The target is acylphosphatase from Nitrospirota: MPQIESIHIYVSGKVQGVGYRDFTQRRAADLQLKGYARNLADGRVEIEVEGERAKIEELVQSLRQGPPRSKVTAVDISWGPSSNRFHAFSIRS

The starting antibody Fv, with each chain numbered sequentially: VH: EVQLVESGGGLVKPGGSLRLSCAASGFTFSNNEMNWVRQAPGKGLEWVGRIRTKARGYPTDYAAPVKGRFTISRDDSKNTLYLQMNSLKSEDTAVYYCTTRLFSIPTGTLPEYWGQGTLVTVSS VL: QSVLTQPPSVSGAPGQRVTISCTGSSSKLFYLFDVYWYQQLPGTAPKLIIYGENYRPSGVPDRFSASKSGPSASLAITGLQAEDEADYYCQSSDYSSPSDLVFGTGTKVTVL

Here is the predicted structure of the unmutated complex.
């Protein structure tokens, strides 16, 4: 059985108003990852995601690229134990 | 205009306690995770620990050598970060820095700021 | 705690290029985690000079650049100048749960 793990992410750059949260949700759904993405008042996107380590790693590579209108300057990651508390990947405002 | 200023360092005997403060200004302190980093004389940089934001419930994380002895806290109403150090050992002798990463939301800000440090000397 | 290993020292003549390696224990470490680079002049706090893939904070000259691949990251200084003589640290995170921040062992750059 694959281990379920958790990661907390801050994404910096030109990442709000460019479809970043929608991009993240679609990619997370394709990878069967659960969690959320939301915009922060300081211009960052905050993401928390749970799932299989290999799938989380694939998501992170997609996040570094971002959607076409974005410019990602940093992806700040904190790994942690899974709480298994999400049942879907949602967008929060 | 972003500024971090550490204070509270000094000489303390082994087994003693000391509380460091870091006064922050020029940014929204409550939205930012804060870290303590130390540097023993003539040695490299060593991460001490971190405290996350109120939105996350203020979780703290510590490097192994200090876990159980050091406590990080913050008072968002005073824009102040704290490091409570108990059961001090000679190997805790270091300059202690507070630091935070800011990612370019106030125009003209840098992505990271450090204080100037405060020296803690643990000696009999 | 994970270790990021750097050479203790590197040196170069003015105008030359020097590189500083930063090696982690995991083959995928820098695939997941960003690598940050700091310059520390004697008697001062560290200063961030590289973040993200290869971004420089305002005021950092473009002769500083960085790259990473697998377990390895590198800082390059081209057009080496006397003021580049300093200690340099890489910094990343590790797979601890929760992740620790990890600094490299440090490299003294000497300008000959």
């Amino acid at each position: 059985m694959p281990q379920i793990e958790s990661i907390h992410i801050y994404v910096s750059g030109k990442v709000q108003g460019v479809g970043y949260r929608d991009f993240t949700q679609r990619r997370a759904a394709d990878l069967q990852l659960k969690g959320y993405a939301r915009n922060l008042a300081d211009g960052r996107v905050e993401i928390e995601v749970e799932g299989e380590r290999a799938k989380i790693e694939e998501l992170v590579q997609s996040l570094r690229q971002g959607p076409p209108r974005s410019k990602v300057t940093a992806v700040d990651i904190s790994w942690g134990p899974s709480s298994n508390r999400f049942h879907a990947f949602s967008i929060r405002s | 205009e972003v500024q971090l200023v550490e204070s509270g360092g000094g000489l303390v005997k082994p087994g003693g306690s000391l509380r460091l403060s870091c006064a922050a200004s020029g940014f929204t302190f409550s939205n930012n995770e804060m870290n303590w980093v130390r540097q023993a004389p003539g040695k490299g940089l060593e991460w001490v620990g971190r405290i996350r934001t109120k939105a996350r419930g203020y979780p703290t994380d510590y490097a192994a050598p200090v876990k159980g002895r050091f406590t990080i806290s913050r008072d968002d109403s005073k824009n102040t970060l704290y490091l409570q150090m108990n059961s001090l050992k000679s190997e805790d002798t270091a300059v202690y820095y507070c630091t935070t990463r800011l990612f370019s939301i106030p125009t003209g800000t840098l992505p990271e700021y450090w204080g100037q440090g405060t020296l803690v000397t643990v000696s009999s | 705690q994970s270790v990021l290993t750097q050479p203790p020292s590197v040196s170069g003549a003015p105008g030359q290029r020097v590189t500083i390696s930063c090696t982690g224990s995991s083959s995928k470490l820098f695939y997941l985690f960003d690598v940050y680079w700091y310059q520390q002049l004697p008697g001062t706090a560290p200063k961030l000079i590289i973040y993200g893939e290869n971004y420089r904070p305002s005021g950092v000259p473009d002769r500083f650049s960085a790259s990473k691949s697998g377990p390895s990251a590198s800082l390059a200084i081209t057009g080496l100048q006397a003021e580049d003589e300093a200690d340099y640290y890489c910094q990343s995170s590790d797979y601890s749960s929760p992740s620790d921040l990890v600094f490299g062992t440090g490299t003294k750059v000497t300008v000959l």

All structures and outcomes here come from computation, not measurement.

Q: How would you describe the impact of heavy-chain R56->H, in CDR-H2, on binding?

A: Strongly negative, the prediction says. Arginine hydrogen-bonds to and packs against H8 on a target strand. With histidine, no reliable pose emerges, perhaps because the shorter side chain cannot reach. The starting design stays.

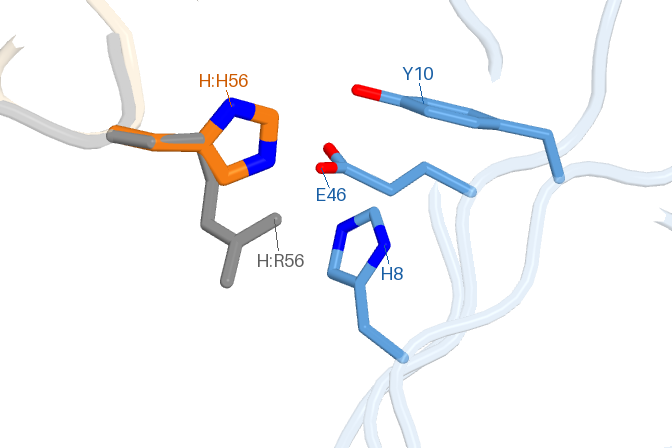
Heavy-chain R56->H on the earlier pose near target H8, Y10 and E46, with the old side chain gray, the new orange and target residues blue. The close-ups each come from a single predicted structure, whose polar contacts are dashed; the discussion ignores those that don't recur across predictions.

Q: Does heavy-chain I105->R, in CDR-H3, improve on the starting design?

A: Yes, a predicted improvement, and it carries forward. Isoleucine rests against target loop residue D42, while arginine finds no lasting partner. Elsewhere, heavy-chain R52 gains a salt bridge to target D76, and light-chain Y55 loses a hydrogen bond to the target's V72 backbone. The benefit may be indirect.

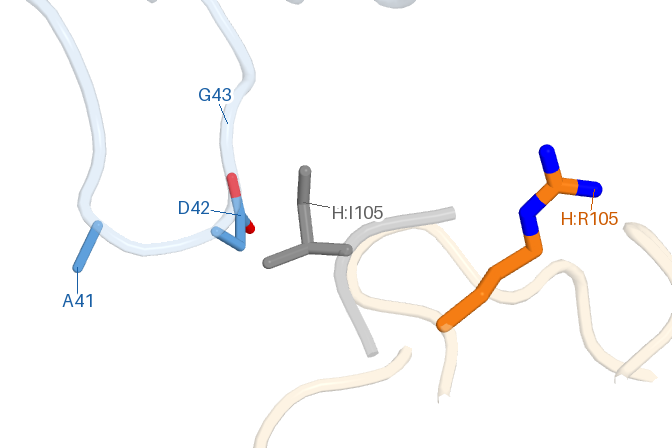
Heavy-chain I105->R near target A41, D42 and G43.

Q: Sort heavy-chain F103->Y (CDR-H3) plus light-chain F33->Y (CDR-L1) into one of three bins: stronger binder, weaker binder or no change.

A: Stronger binder, as modelled, so both changes join the best design so far. Each ring keeps its partner, target R44 and I77 respectively, while light-chain Y95 loses hydrogen bonds to target R53 and E57. The added hydroxyls may suit these partly polar surroundings, but the contacts don't explain the gain, and neither change can take sole credit.

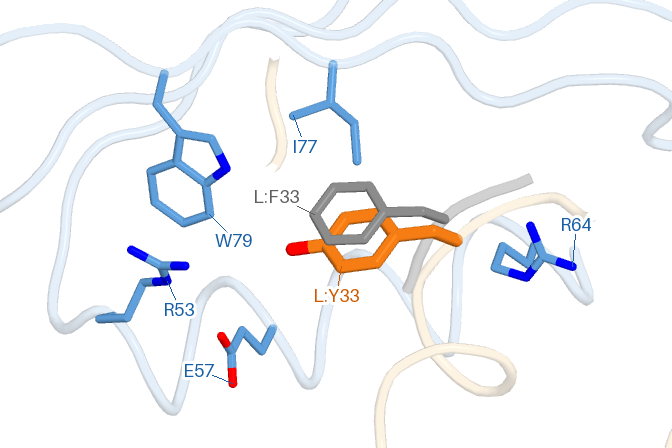
Light-chain F33->Y near target R53, E57, R64, I77 and W79.

Q: Can you tell me whether light-chain Y55->L, in CDR-L2, damages the interface?

A: Yes, predicted binding suffers, and the tyrosine stays. Its ring lies against target K71 and T73, whereas leucine keeps only T73. The binder shifts, making new heavy-chain contacts but breaking two salt bridges: heavy-chain R52 to target D76, and light-chain K28 to target E57.

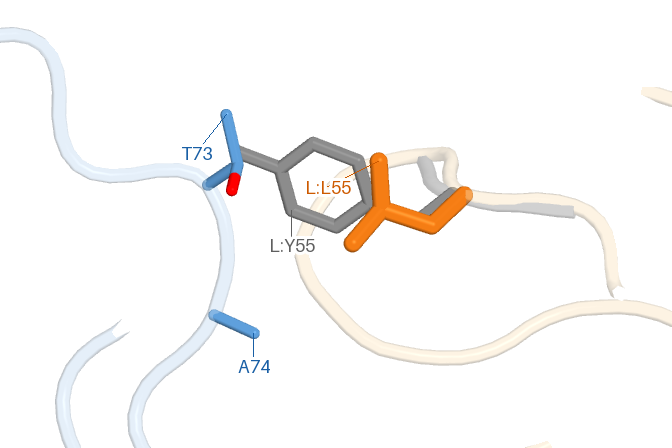
Light-chain Y55->L on the new pose, near target T73 and A74.

Q: Would heavy-chain Y103->M with L110->G, both in CDR-H3, bind less well than the best design so far?

A: Yes, far less well in the model, so both are dropped. Y103 sits against target R44, L110 has no regular partner, and the new design cannot be placed with confidence. Losing the ring could be responsible, as could a loop loosened by glycine.

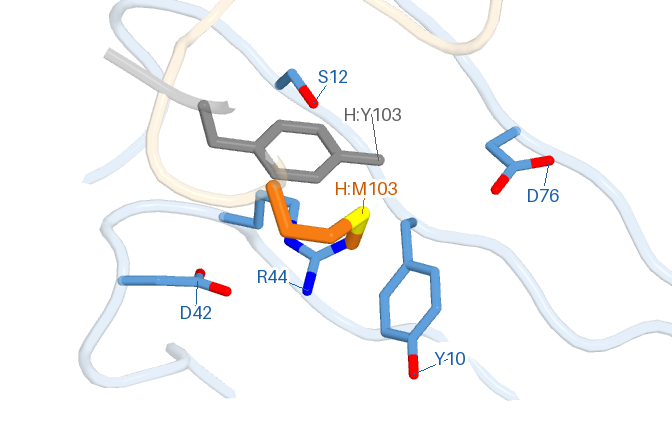
Heavy-chain Y103->M on the earlier pose, near target Y10, S12, R44 and D76.

Q: What is the impact of heavy-chain R105->M (CDR-H3) together with light-chain E53->Y (CDR-L2)?

A: Negative, most likely, and neither is kept. In the best design so far, R105 leans on target G43, a contact methionine fails to hold. E53 has no stable partner here, and tyrosine only grazes target T73. Two charges disappear with little in return, though either change could be the costly one.

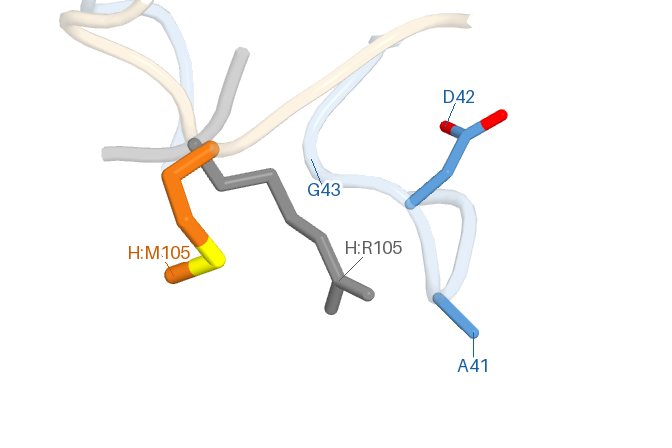
Heavy-chain R105->M near target A41, D42 and G43.

Q: Does heavy-chain R52->Y (CDR-H2) with light-chain Y51->M (framework) represent an improvement?

A: No, a large predicted regression, and both are discarded. Arginine's salt bridge to target D76 and hydrogen bond to target S78 give way to tyrosine packing on target W79 and bonding to its backbone. Methionine only brushes target T73, where Y51 rests. In the shifted pose, heavy-chain R101 takes over the salt bridge, apparently without making up the loss.

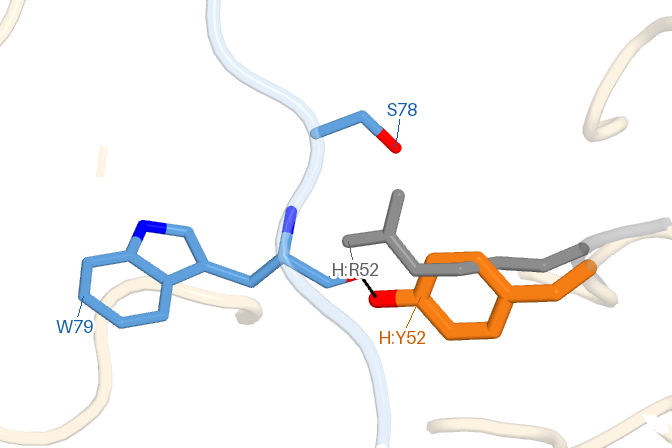
Heavy-chain R52->Y on the new pose, near target S78 and W79.

Q: Where does heavy-chain Y103->E, in CDR-H3, belong: stronger, weaker or no change?

A: Much weaker, by prediction, so Y103 remains. Glutamate might seem a natural partner for target R44, but it gives up the ring's packing there and scarcely reaches target S12. This spot seems to favor a broad, flat side chain over an opposite charge.

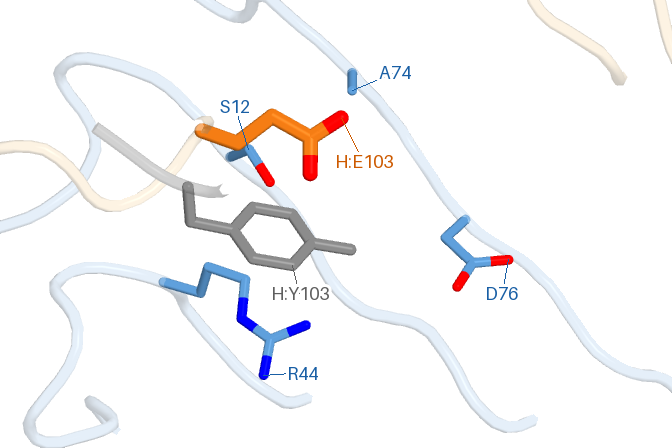
Heavy-chain Y103->E near target S12, R44, A74 and D76.

Q: Does light-chain Y55->R, in CDR-L2, harm the interface?

A: Yes, computed binding suffers badly, and the change is dropped. Like leucine, arginine keeps target T73 but loses K71, whose positive charge may also repel it. As the binder moves, light-chain D34 loses its hydrogen bond to the target's V75 backbone, and light-chain Y51 comes off T73.

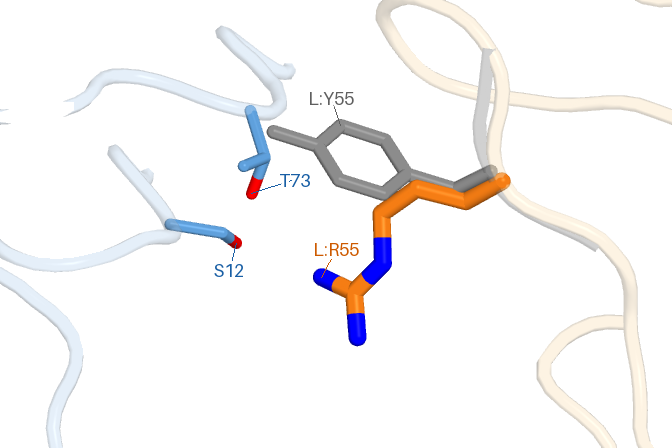
Light-chain Y55->R on the new pose, near target S12 and T73.

Q: Would heavy-chain R52->Y on its own bind less well than the best design so far?

A: Yes, it is expected to bind far less well, so arginine stays. Tyrosine settles against target Y10, giving up the bonds to target D76 and S78. This change is thus costly even with light-chain Y51 intact, probably because a neutral ring cannot replace the charge pairing.

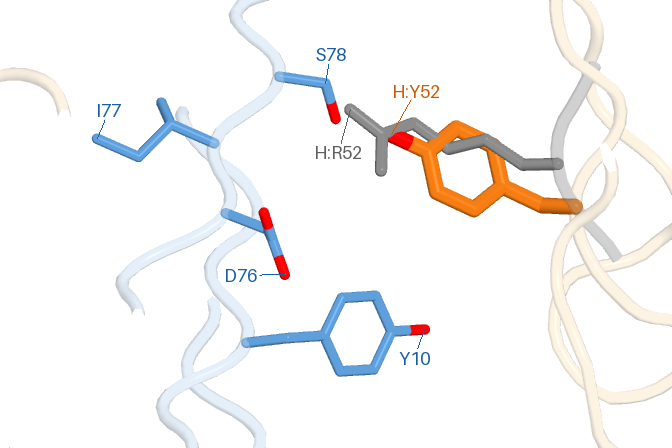
Heavy-chain R52->Y near target Y10, D76, I77 and S78.

Q: How do heavy-chain R56->I (CDR-H2) and light-chain S99->Y (CDR-L3) together affect binding?

A: Very negatively, most likely, and neither carries forward. Before the changes, R56 holds target H8 and S99 hydrogen-bonds to the target's W79 backbone. Afterwards, the model finds no convincing placement. The earlier histidine result makes losing R56 a suspect, although the bulky tyrosine may contribute.

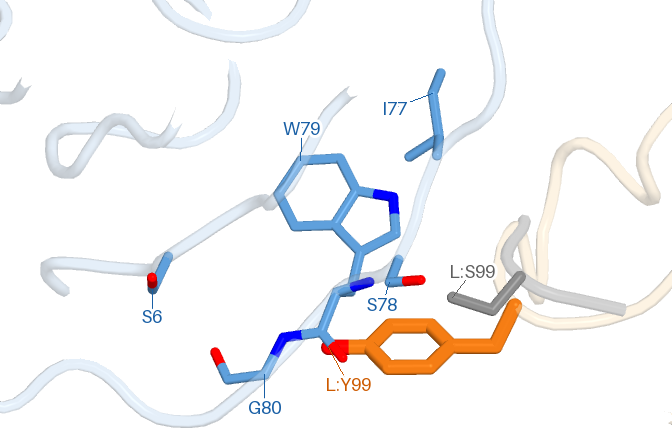
Light-chain S99->Y on the earlier pose, near target S6, I77, S78, W79 and G80.

Q: Is light-chain Y33->M, in CDR-L1, an improvement?

A: No, a predicted regression, so the tyrosine is retained. Its ring packs against target I77, while methionine makes only glancing contact with that residue and target R64. Light-chain D34 gains packing on target V75 and light-chain Y95 regains its bond to target E57, but a rigid ring seems to fill this space better.

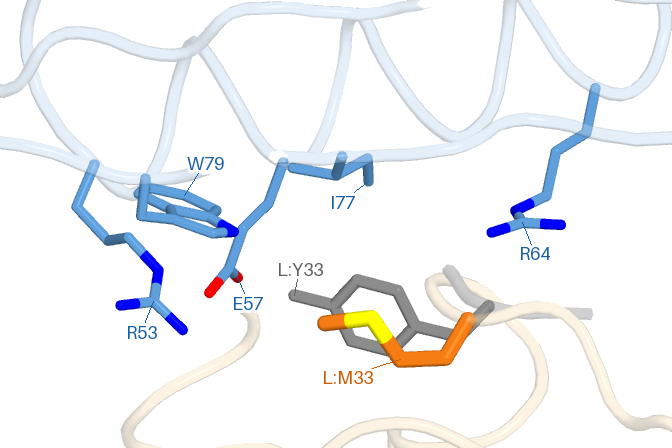
Light-chain Y33->M near target R53, E57, R64, I77 and W79.

Q: Which bin fits heavy-chain R56->T (CDR-H2) plus light-chain L32->Y (CDR-L1): stronger, weaker or no change?

A: Much weaker, as computed, and both are set aside. Tyrosine keeps leucine's packing on target helix residue E57 and adds hydrogen bonds to it and, through backbone, to target R64. Threonine abandons target H8 for a backbone hydrogen bond with target R85. The pose moves, breaking the salt bridges of heavy-chain R52 and light-chain K28. Losing R56 is again a plausible cause, leaving the tyrosine's own effect unknown.

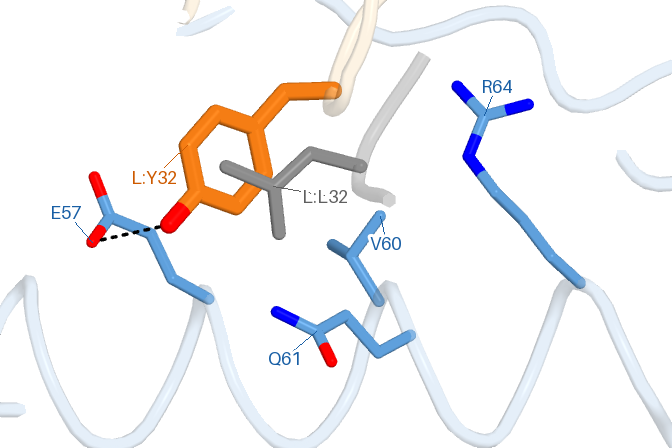
Light-chain L32->Y near target E57, V60, Q61 and R64.

Q: Does light-chain S99->N, in CDR-L3, damage the interface?

A: No, it likely benefits binding, and this becomes the best design so far. Asparagine preserves serine's hydrogen bond to the target's W79 backbone and adds packing against target S78 and W79. A slightly larger polar group appears to fill the space along this strand while still satisfying its backbone.

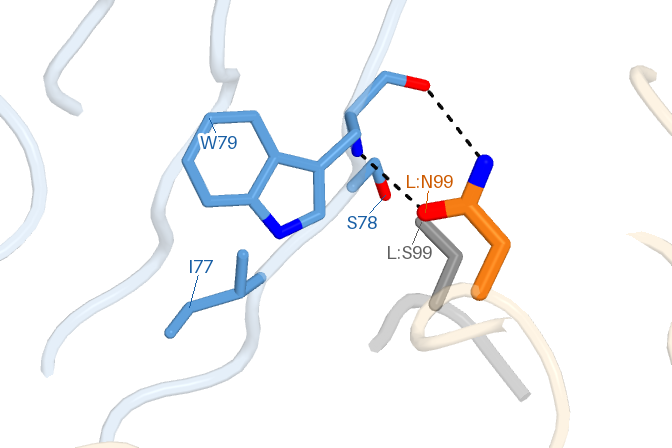
Light-chain S99->N near target I77, S78 and W79.

Q: Would heavy-chain R52->Q, in CDR-H2, bind less well than the best design so far?

A: Yes, less well by prediction, so R52 stays. Glutamine is polar but shorter and uncharged, and it holds neither target D76 nor S78. Light-chain D34 also ends up close to D76, putting two negative charges together. As with tyrosine, the missing positive charge probably matters.

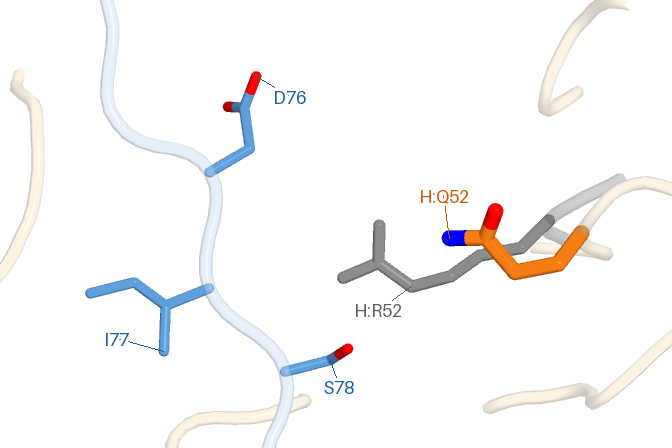
Heavy-chain R52->Q near target D76, I77 and S78.

Q: How would you describe the impact of light-chain Y31->P (CDR-L1) with Y55->Q (CDR-L2)?

A: Negative, most likely, and neither is adopted. Proline trades Y31's packing on target Q61 for a backbone hydrogen bond with target R64. Glutamine keeps target T73 but loses K71. Light-chain E53 gains a salt bridge to R64, yet heavy-chain R52 lets go of target D76 and S78. The two changes' effects cannot be separated.

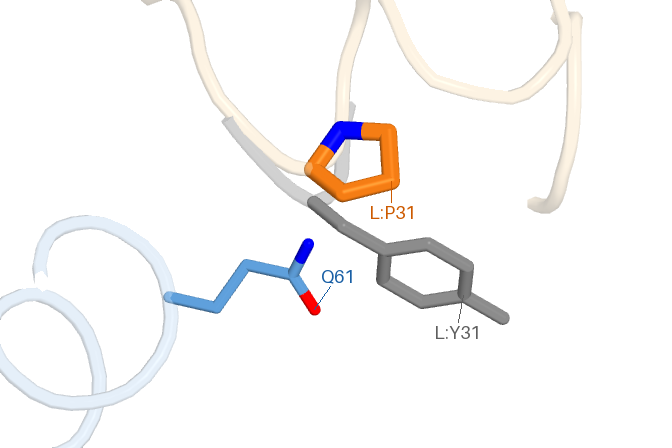
Light-chain Y31->P near target Q61.

The best design overall combines heavy-chain F103->Y and I105->R with light-chain F33->Y and S99->N. It is predicted to bind far better than the start, with a confidently modelled interface.

Its sequence is: VH: EVQLVESGGGLVKPGGSLRLSCAASGFTFSNNEMNWVRQAPGKGLEWVGRIRTKARGYPTDYAAPVKGRFTISRDDSKNTLYLQMNSLKSEDTAVYYCTTRLYSRPTGTLPEYWGQGTLVTVSS VL: QSVLTQPPSVSGAPGQRVTISCTGSSSKLFYLYDVYWYQQLPGTAPKLIIYGENYRPSGVPDRFSASKSGPSASLAITGLQAEDEADYYCQSSDYSSPNDLVFGTGTKVTVL

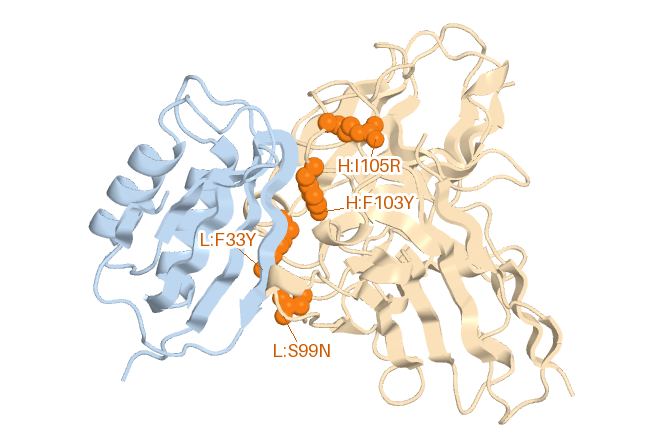
The final complex, with the target pale blue, the binder pale orange and side chains that differ from the start as orange spheres.

What does this target want from a binder? The predictions favor two heavy-chain arginines on its strands: R52 pairing with target D76 and S78, and R56 lying against target H8 and Y10. They also favor arginine over isoleucine at heavy-chain 105, though it makes no steady contact in the final model.

Aromatic rings appear to carry much of the packing: heavy-chain Y103 on target S12 and R44, light-chain Y55 across target K71 and T73, and light-chain Y33 on target I77, with a hydrogen bond to W79. At light-chain 99, a modest polar side chain such as asparagine suits the target's W79 backbone. Light-chain L32 packs on the target helix at E57 and V60, while light-chain D34 pairs with target R64 and the V75 backbone, though neither is tested alone.

The predictions argue against replacing R52 or R56 with shorter or neutral residues, swapping those three tyrosines for non-aromatic side chains, and accepting new contacts at the price of established ones.